Interviewer: The target is an anti-sigma factor antagonist from Planctomycetota.

Target sequence: MKIETQQVGTVEVFKPIGTLVEDDATTFAQKLKRRLSSSSARVVLDLHEVPYVDSTAIEALLDAAEQMEQRTSRLRLVSVAPTVREVLELTGLSKRMQFFEQVQDAVRSFL

Starting nanobody, numbered sequentially: EVQLQASGGGLVQAGGSLRLSCAASGRTSRLESAAWFRQAPGKEREFVTAINLRGGSTSYTDSVKGRFTISRDNAKNTVYLEMNSLKPEDTAVYYCATVRWNLDDYASLEFLYHYWGQGTQVTVSS

Computed backbone of the complex, before any changes:
Amino acid sequence: MKIETQQVGTVEVFKPIGTLVEDDATTFAQKLKRRLSSSSARVVLDLHEVPYVDSTAIEALLDAAEQMEQRTSRLRLVSVAPTVREVLELTGLSKRMQFFEQVQDAVRSFL
Amino acid sequence: EVQLQASGGGLVQAGGSLRLSCAASGRTSRLESAAWFRQAPGKEREFVTAINLRGGSTSYTDSVKGRFTISRDNAKNTVYLEMNSLKPEDTAVYYCATVRWNLDDYASLEFLYHYWGQGTQVTVSS
């Protein structure tokens, strides 16, 4: 599984590419957890290239959302496909996240 | 990690009763929803019942309403399925499942469950 990263000022844009299922979801979870390990981390999760997620990926997103809530913040997601958005709504996770259509807007949200 | 162990299955005559247990171990403090599913030979796994582990609200598939009761014991990290008035069509492997998110209205959707037990066989003879 390919994950692209890009630095935009102090914000890291984390962009997994492909379906987040099984082993790929596990790898995604590990790398996301590492990127969020610093309490000062500013991360934007760009899901433009993610058409599907399984329950392992959902759990990783929940862990990330909880971690951001402990810092009085919310996980920023960009370009979430309708099918993935629906799963986040069915599990109640969408209320714990911020959704953006463009990376620029998500980066700006840290100001 | 959460591991689930389902137990309590067996062979019983029609009209009889069984109590299934689903014991959770590992990081159990954040579990929010639990359910029982069943799979009869040659059929797809189907929803039986679910419970909200925090609020205690329950839901049941129509064919088991009035005969099955789901309950929980938070101190033991265990979910139970009391099955009464058993019928031959209740014969199946029963699986428990749980997740760290609230599923209330969507508790019947199998793909939303992350942690699964191995299953316990229930056989109801005519």
């Amino acid at each position: 599984m390919k994950i692209e990263t890009q630095q935009v000022g102090t914000v890291e844009v984390f962009k997994p590419i492909g379906t987040l299922v099984e082993d790929d979801a596990t790898t995604f979870a590990q790398k996301l957890k590492r990127r969020l390990s610093s309490s000062s981390a500013r991360v934007v999760l760009d899901l433009h290239e993610v058409p599907y997620v399984d329950s392992t990926a959902i759990e990783a997103l929940l862990d990330a959302a909880e971690q951001m809530e402990q810092r009085t913040s919310r996980l920023r997601l960009v370009s979430v496909a309708p099918t993935v958005r629906e799963v986040l709504e069915l599990t109640g996770l969408s209320k714990r996240m911020q959704f953006f259509e463009q990376v620029q807007d998500a980066v700006r949200s840290f100001l | 990690e959460v591991q689930l162990q389902a137990s309590g299955g067996g062979l019983v005559q029609a009209g009889g009763s069984l109590r299934l247990s689903c014991a959770a171990s590992g990081r159990t403090s954040r579990l929010e929803s639990a359910a029982w599913f069943r799979q009869a030979p040659g059929k797809e796994r189907e929803f039986v019942t679910a419970i909200n582990l925090r609020g205690g609200s329950t839901s049941y598939t129509d064919s088991v309403k009035g005969r099955f009761t789901i309950s929980r014991d938070n101190a033991k990290n265990t979910v139970y399925l009391e099955m009464n008035s058993l019928k031959p069509e209740d014969t199946a492997v029963y699986y428990c499942a749980t997740v760290r998110w609230n599923l209330d209205d969507y508790a019947s959707l199998e793909f939303l469950y992350h942690y699964w037990g191995q299953g316990t066989q229930v056989t109801v003879s005519s």

Designer: All structures and binding outcomes here come from computation, not from measurement.

Interviewer: The first round mutates the binder with Y106F+Y115T. What do these CDR3 tyrosines touch?

Designer: Tyr106 rests against target Leu90, while Tyr115 lies against target Glu59 and hydrogen-bonds to it. Predicted binding is much weaker, with no reliable pose. Threonine may be too short to reach Glu59, though either mutation could be responsible.

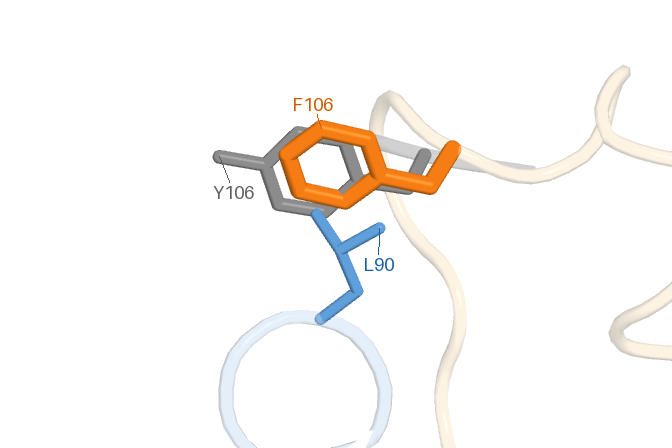
Y106F near target Leu90, with the old side chain gray, the new one orange and target residues blue. These views use one predicted model apiece and draw its polar contacts as dashes; some don't hold up in repeat predictions, and the text doesn't count them.

Interviewer: What about N102I+Y115R?

Designer: Binder Asn102 grazes target Leu90 and Thr91, and Tyr115 has its bond to target Glu59. The calculation strongly disfavors the pair and cannot place it confidently. Arginine's charge suits glutamate, but perhaps the tyrosine ring's fit matters more.

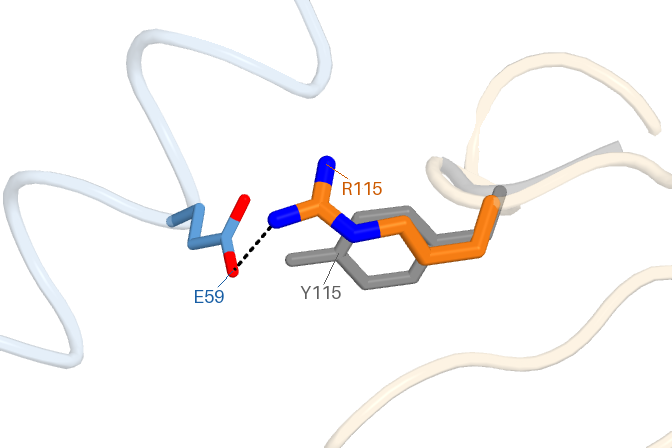
Y115R beside target Glu59.

Interviewer: And Y106T+L112M?

Designer: Binder Tyr106 leans on target Leu90, and Leu112 brushes target Val87, Leu90 and Thr91. Predicted affinity decreases sharply, leaving no trustworthy pose. Both mutations reshape what covers this largely hydrophobic helical patch, which may explain the loss.

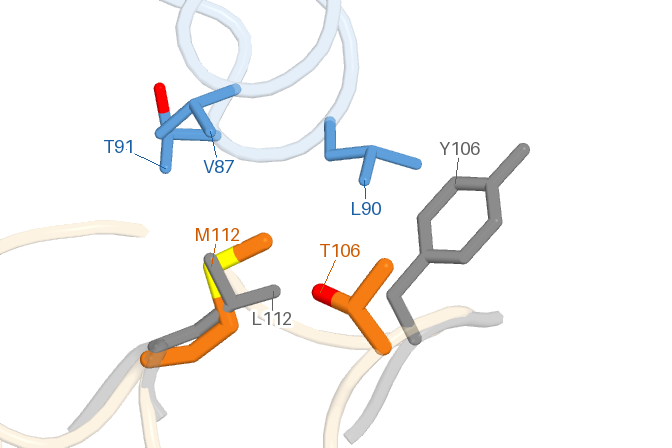
L112M and Y106T with target Val87, Leu90 and Thr91.

Interviewer: What happens with R100N+F111Y?

Designer: Binder Arg100 lies along target Glu59 and Leu62, forming salt bridges with Glu59, Asp63 and Glu66. Binder Phe111 skims target Ser55, Val87 and Leu90. This variant is predicted to bind far more weakly, and its placement is uncertain. Short, neutral asparagine probably cannot satisfy that acidic cluster.

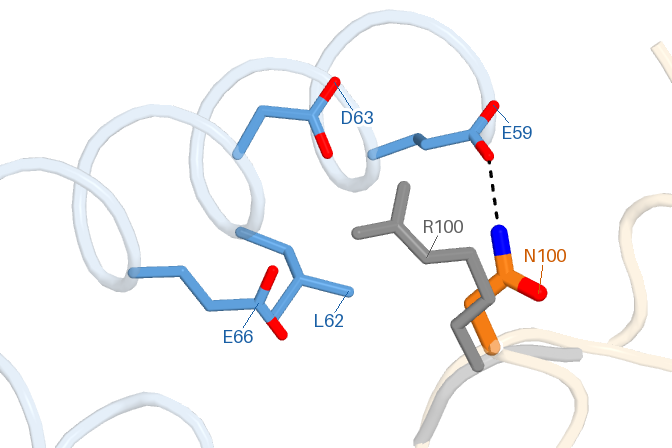
R100N facing target Glu59, Leu62, Asp63 and Glu66.

Interviewer: Next comes V99A+H114R.

Designer: Binder Val99 has no stable target contact. His114 sits against target Ser55 and Thr56 and hydrogen-bonds to Ser55 and Glu59. Predicted affinity increases greatly, making this the best design so far. Arg114 lies against all these residues and forms a salt bridge with Glu59, while binder Tyr113 gains a backbone hydrogen bond to Ser55. Added positive charge beside an acidic helix is a plausible cause, though Ala99, still without steady contact, could help shape the loop.

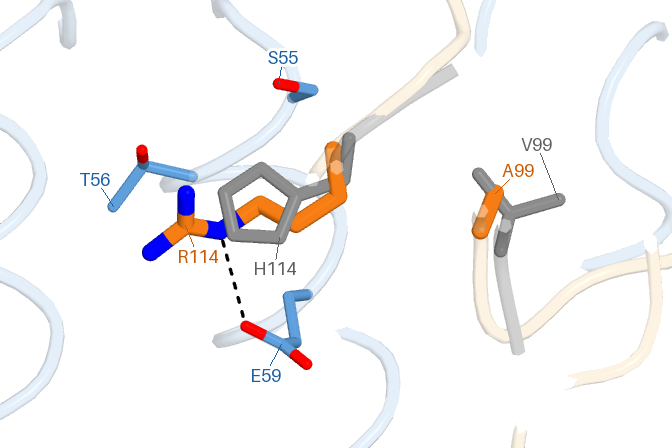
H114R and V99A with target Ser55, Thr56 and Glu59.

Interviewer: On that design, what does L109R+F111N do?

Designer: Binder Leu109 only grazes target Leu90, and Phe111 now brushes target Tyr52, Ser55 and Val87. The pair is predicted to strengthen binding and is carried forward in the best design so far. Arg109 still grazes Leu90, and Asn111 lightly touches Tyr52 and Ser55. These contacts don't explain the gain, although polar side chains may suit the interface's rim.

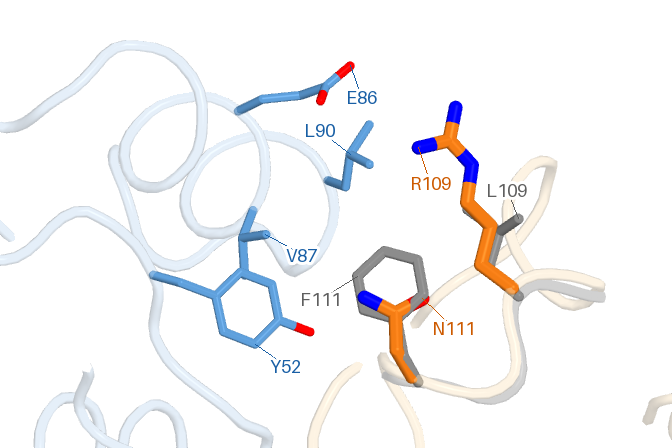
F111N and L109R near target Tyr52, Glu86, Val87 and Leu90.

Interviewer: How does E32Y+D105E fare?

Designer: Neither binder residue, Glu32 in CDR1 or Asp105 in CDR3, steadily touches the target. Predicted affinity is about unchanged, so the pair is not kept. The replacements make no lasting contact either, which likely explains the tolerance.

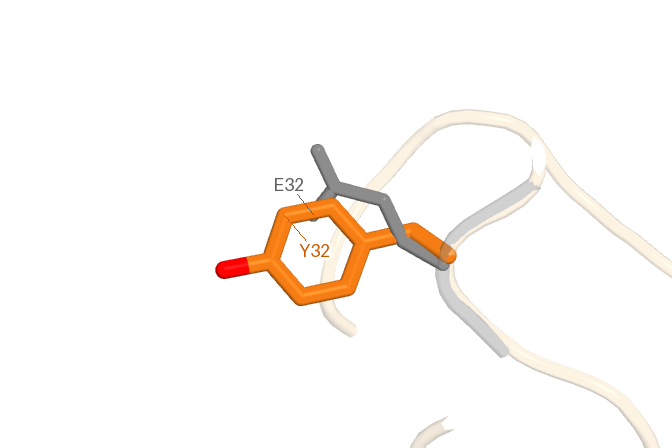
E32Y, with no target residue close enough to draw.

Interviewer: And E32Y+Y106L?

Designer: Binder Glu32 is off the interface, and Tyr106 rests on target Leu90. Predicted binding is weaker. Leu106 still meets Leu90, but binder Leu112 loses its hold there. Binder Trp101 adds contacts with target Ser55 and Leu93, and Asn111 hydrogen-bonds to target Tyr52, evidently without compensating. Since E32Y seemed harmless before, losing the ring at 106 is the likelier cause.

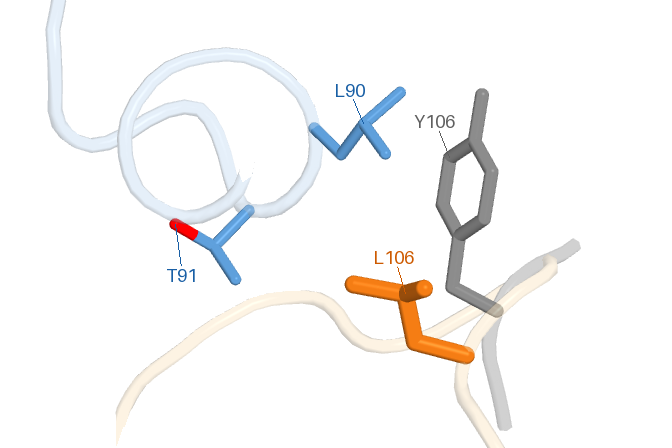
Y106L beside target Leu90 and Thr91.

Interviewer: What about R109F+L112K?

Designer: Binder Arg109 skims target Leu90, while Leu112 nestles against target Val87 and Leu90 in the best design so far. The calculation heavily disfavors this pair, and no dependable pose emerges. Lysine would push a charge into a hydrophobic patch, a likely penalty, though Phe109 may contribute.

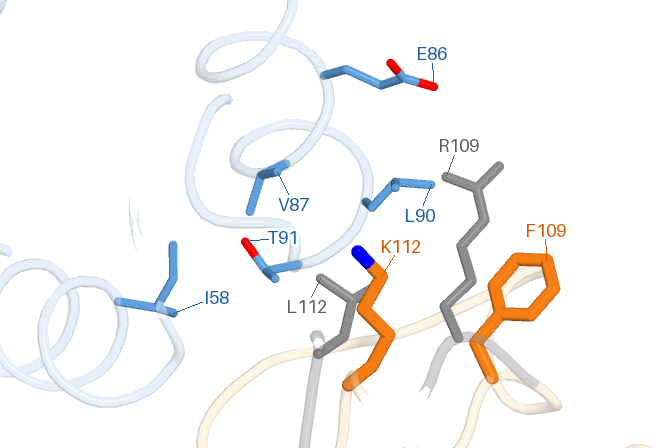
L112K and R109F with target Ile58, Glu86, Val87, Leu90 and Thr91.

Interviewer: The next round is R30G+R100K.

Designer: Binder Arg30, in CDR1, forms a salt bridge with target Glu66, and Arg100 engages target Glu59, Asp63 and Glu66. Predicted affinity decreases. Gly30 loses contact, and Lys100 merely brushes target Glu59 and Leu62, without salt bridges. Charge alone seems insufficient at 100, where arginine's broad tip can span neighboring carboxylates, but the loss at 30 may also count.

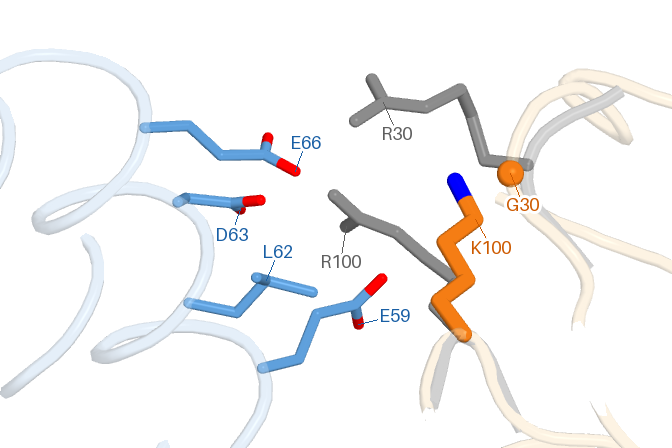
R100K and R30G with target Glu59, Leu62, Asp63 and Glu66.

Interviewer: And W101D+N111T?

Designer: Binder Trp101 is seated against target Ile58, Glu59, Leu62 and Thr91, while Asn111 lightly touches target Tyr52 and Ser55. The mutations are predicted to weaken binding severely, and the pose becomes unreliable. Aspartate presumably forfeits the ring's hydrophobic contact while bringing negative charge near Glu59.

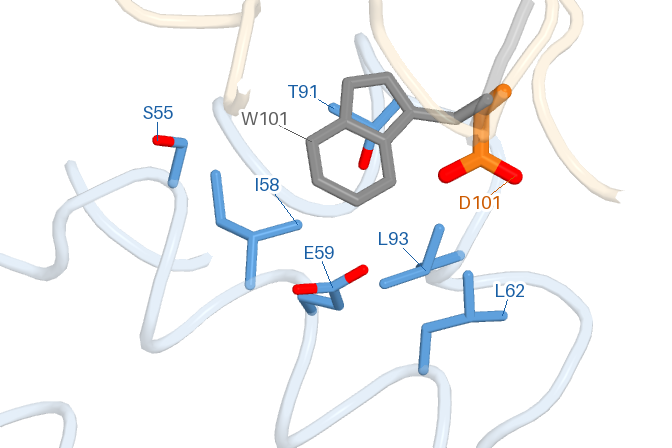
W101D laid onto the earlier design's pose, with target Ile58, Glu59, Leu62 and Thr91.

Interviewer: What does L112S+R114I do?

Designer: Binder Leu112 covers target Val87 and Leu90. Arg114 lies along target Ser55 and Thr56 and pairs with Glu59. Predicted binding is far weaker, with no convincing placement. Serine offers little hydrophobic surface and isoleucine cannot form a salt bridge, so either could be costly.

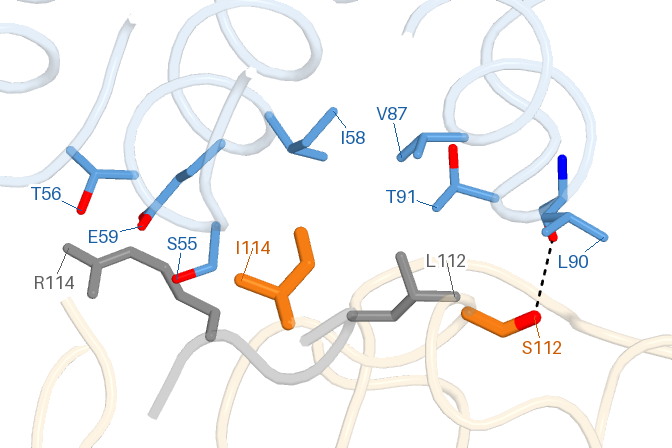
R114I and L112S with target Ser55, Thr56, Glu59, Val87 and Leu90.

Interviewer: How about R30K+Y106F?

Designer: Binder Arg30 pairs with target Glu66, and Tyr106 contacts target Leu90. Predicted affinity stays about level, and the best design so far stands. Lys30 keeps the salt bridge and Phe106 keeps the packing, so a positive charge and an aromatic ring appear sufficient. That points toward Y115T as the problem in the first round, although the background differed.

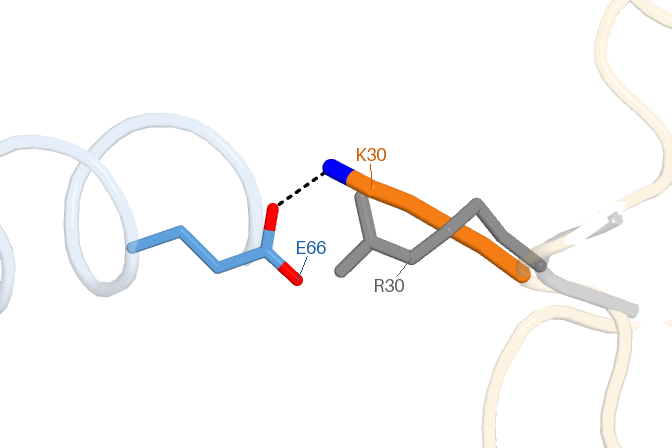
R30K beside target Glu66.

Interviewer: What happens with R100N+W101F?

Designer: Binder Arg100 bridges the target's acidic cluster, and Trp101 sits against target Ile58, Glu59, Leu62 and Thr91. The variant is predicted to bind much more weakly and cannot be placed with confidence. Removing the charge and shrinking the ring probably undermines adjacent anchors together.

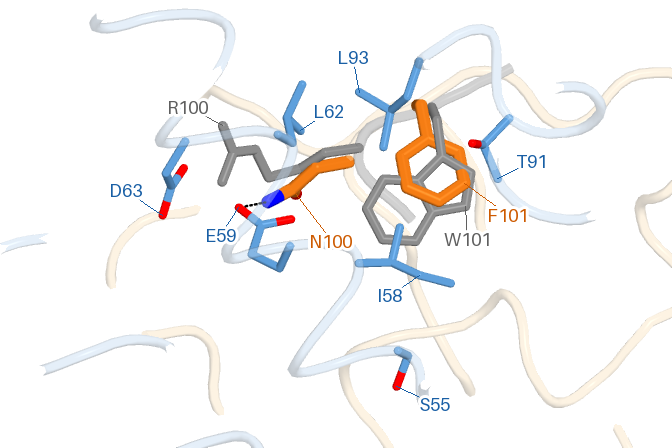
W101F and R100N with target Ile58, Glu59, Leu62, Asp63 and Thr91.

Interviewer: And W101F+N111F?

Designer: Binder Trp101 has those same contacts, and Asn111 grazes target Tyr52 and Ser55. Predicted affinity decreases steeply. Phe101 keeps target Ile58, Leu62 and Thr91 but loses Glu59. Binder Phe111 settles on target Val87 and Arg114 gains a hydrogen bond to target Thr56, while Leu112 slips off target Leu90. The smaller ring may fill its site poorly, but this also reverses a mutation from a favored pair, so the cause is uncertain.

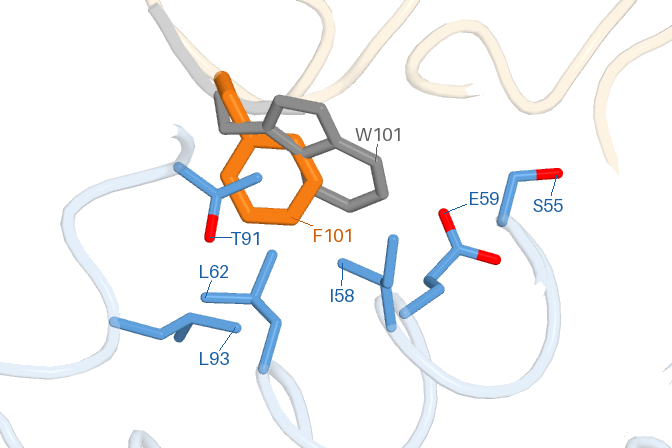
W101F among target Ile58, Glu59, Leu62 and Thr91.

Interviewer: What about R100H+L112Y?

Designer: Binder Arg100 holds target Glu59, Asp63 and Glu66, and Leu112 fits against target Val87 and Leu90. This pair is strongly disfavored by the calculation, with no credible pose. Histidine is shorter and mostly neutral, and tyrosine may be too bulky for the patch.

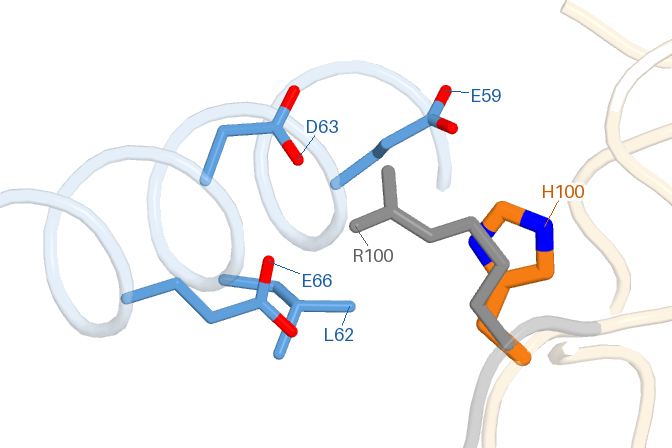
R100H facing target Glu59, Leu62, Asp63 and Glu66.

Interviewer: Which design is best overall?

Designer: The one carrying V99A+L109R+F111N+H114R. It is predicted to bind far more tightly than the start, with a confidently modelled interface.

Final sequence: EVQLQASGGGLVQAGGSLRLSCAASGRTSRLESAAWFRQAPGKEREFVTAINLRGGSTSYTDSVKGRFTISRDNAKNTVYLEMNSLKPEDTAVYYCATARWNLDDYASRENLYRYWGQGTQVTVSS

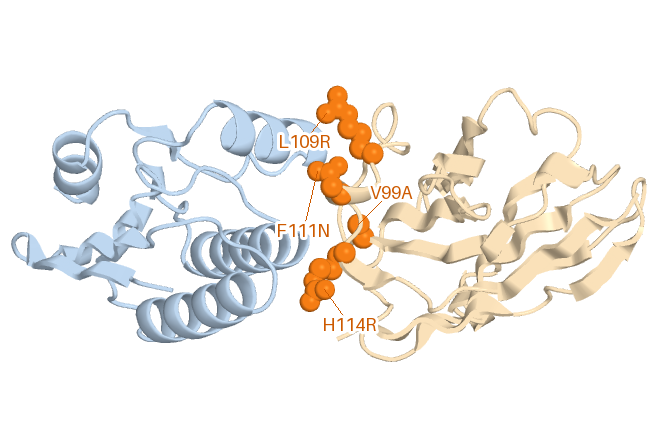
The final complex, with the target pale blue, the binder pale orange and side chains that differ from the start as orange spheres.

Interviewer: So what does this target want from a binder?

Designer: The predictions favor positive charge against target Glu59, Asp63 and Glu66, supplied by arginine at binder positions 100 and 114 and arginine or lysine at 30. Binder Tyr115 adds a hydrogen bond to Glu59, and Tyr113 a backbone bond to target Ser55.

Beside that, they favor closely fitted hydrophobic side chains: binder Trp101 against target Ile58, Leu62 and Thr91, Leu112 against target Val87 and Leu90, and tyrosine or phenylalanine at 106 over Leu90. Polar residues at binder 109 and 111 are favored as a pair.

Because mutations came in pairs, individual roles remain inferences. Still, the predictions argue against replacing binder Arg100 or Tyr115, shrinking Trp101, losing the charge at 114 or the ring at 106, and putting charged, small polar or bulky residues at 112.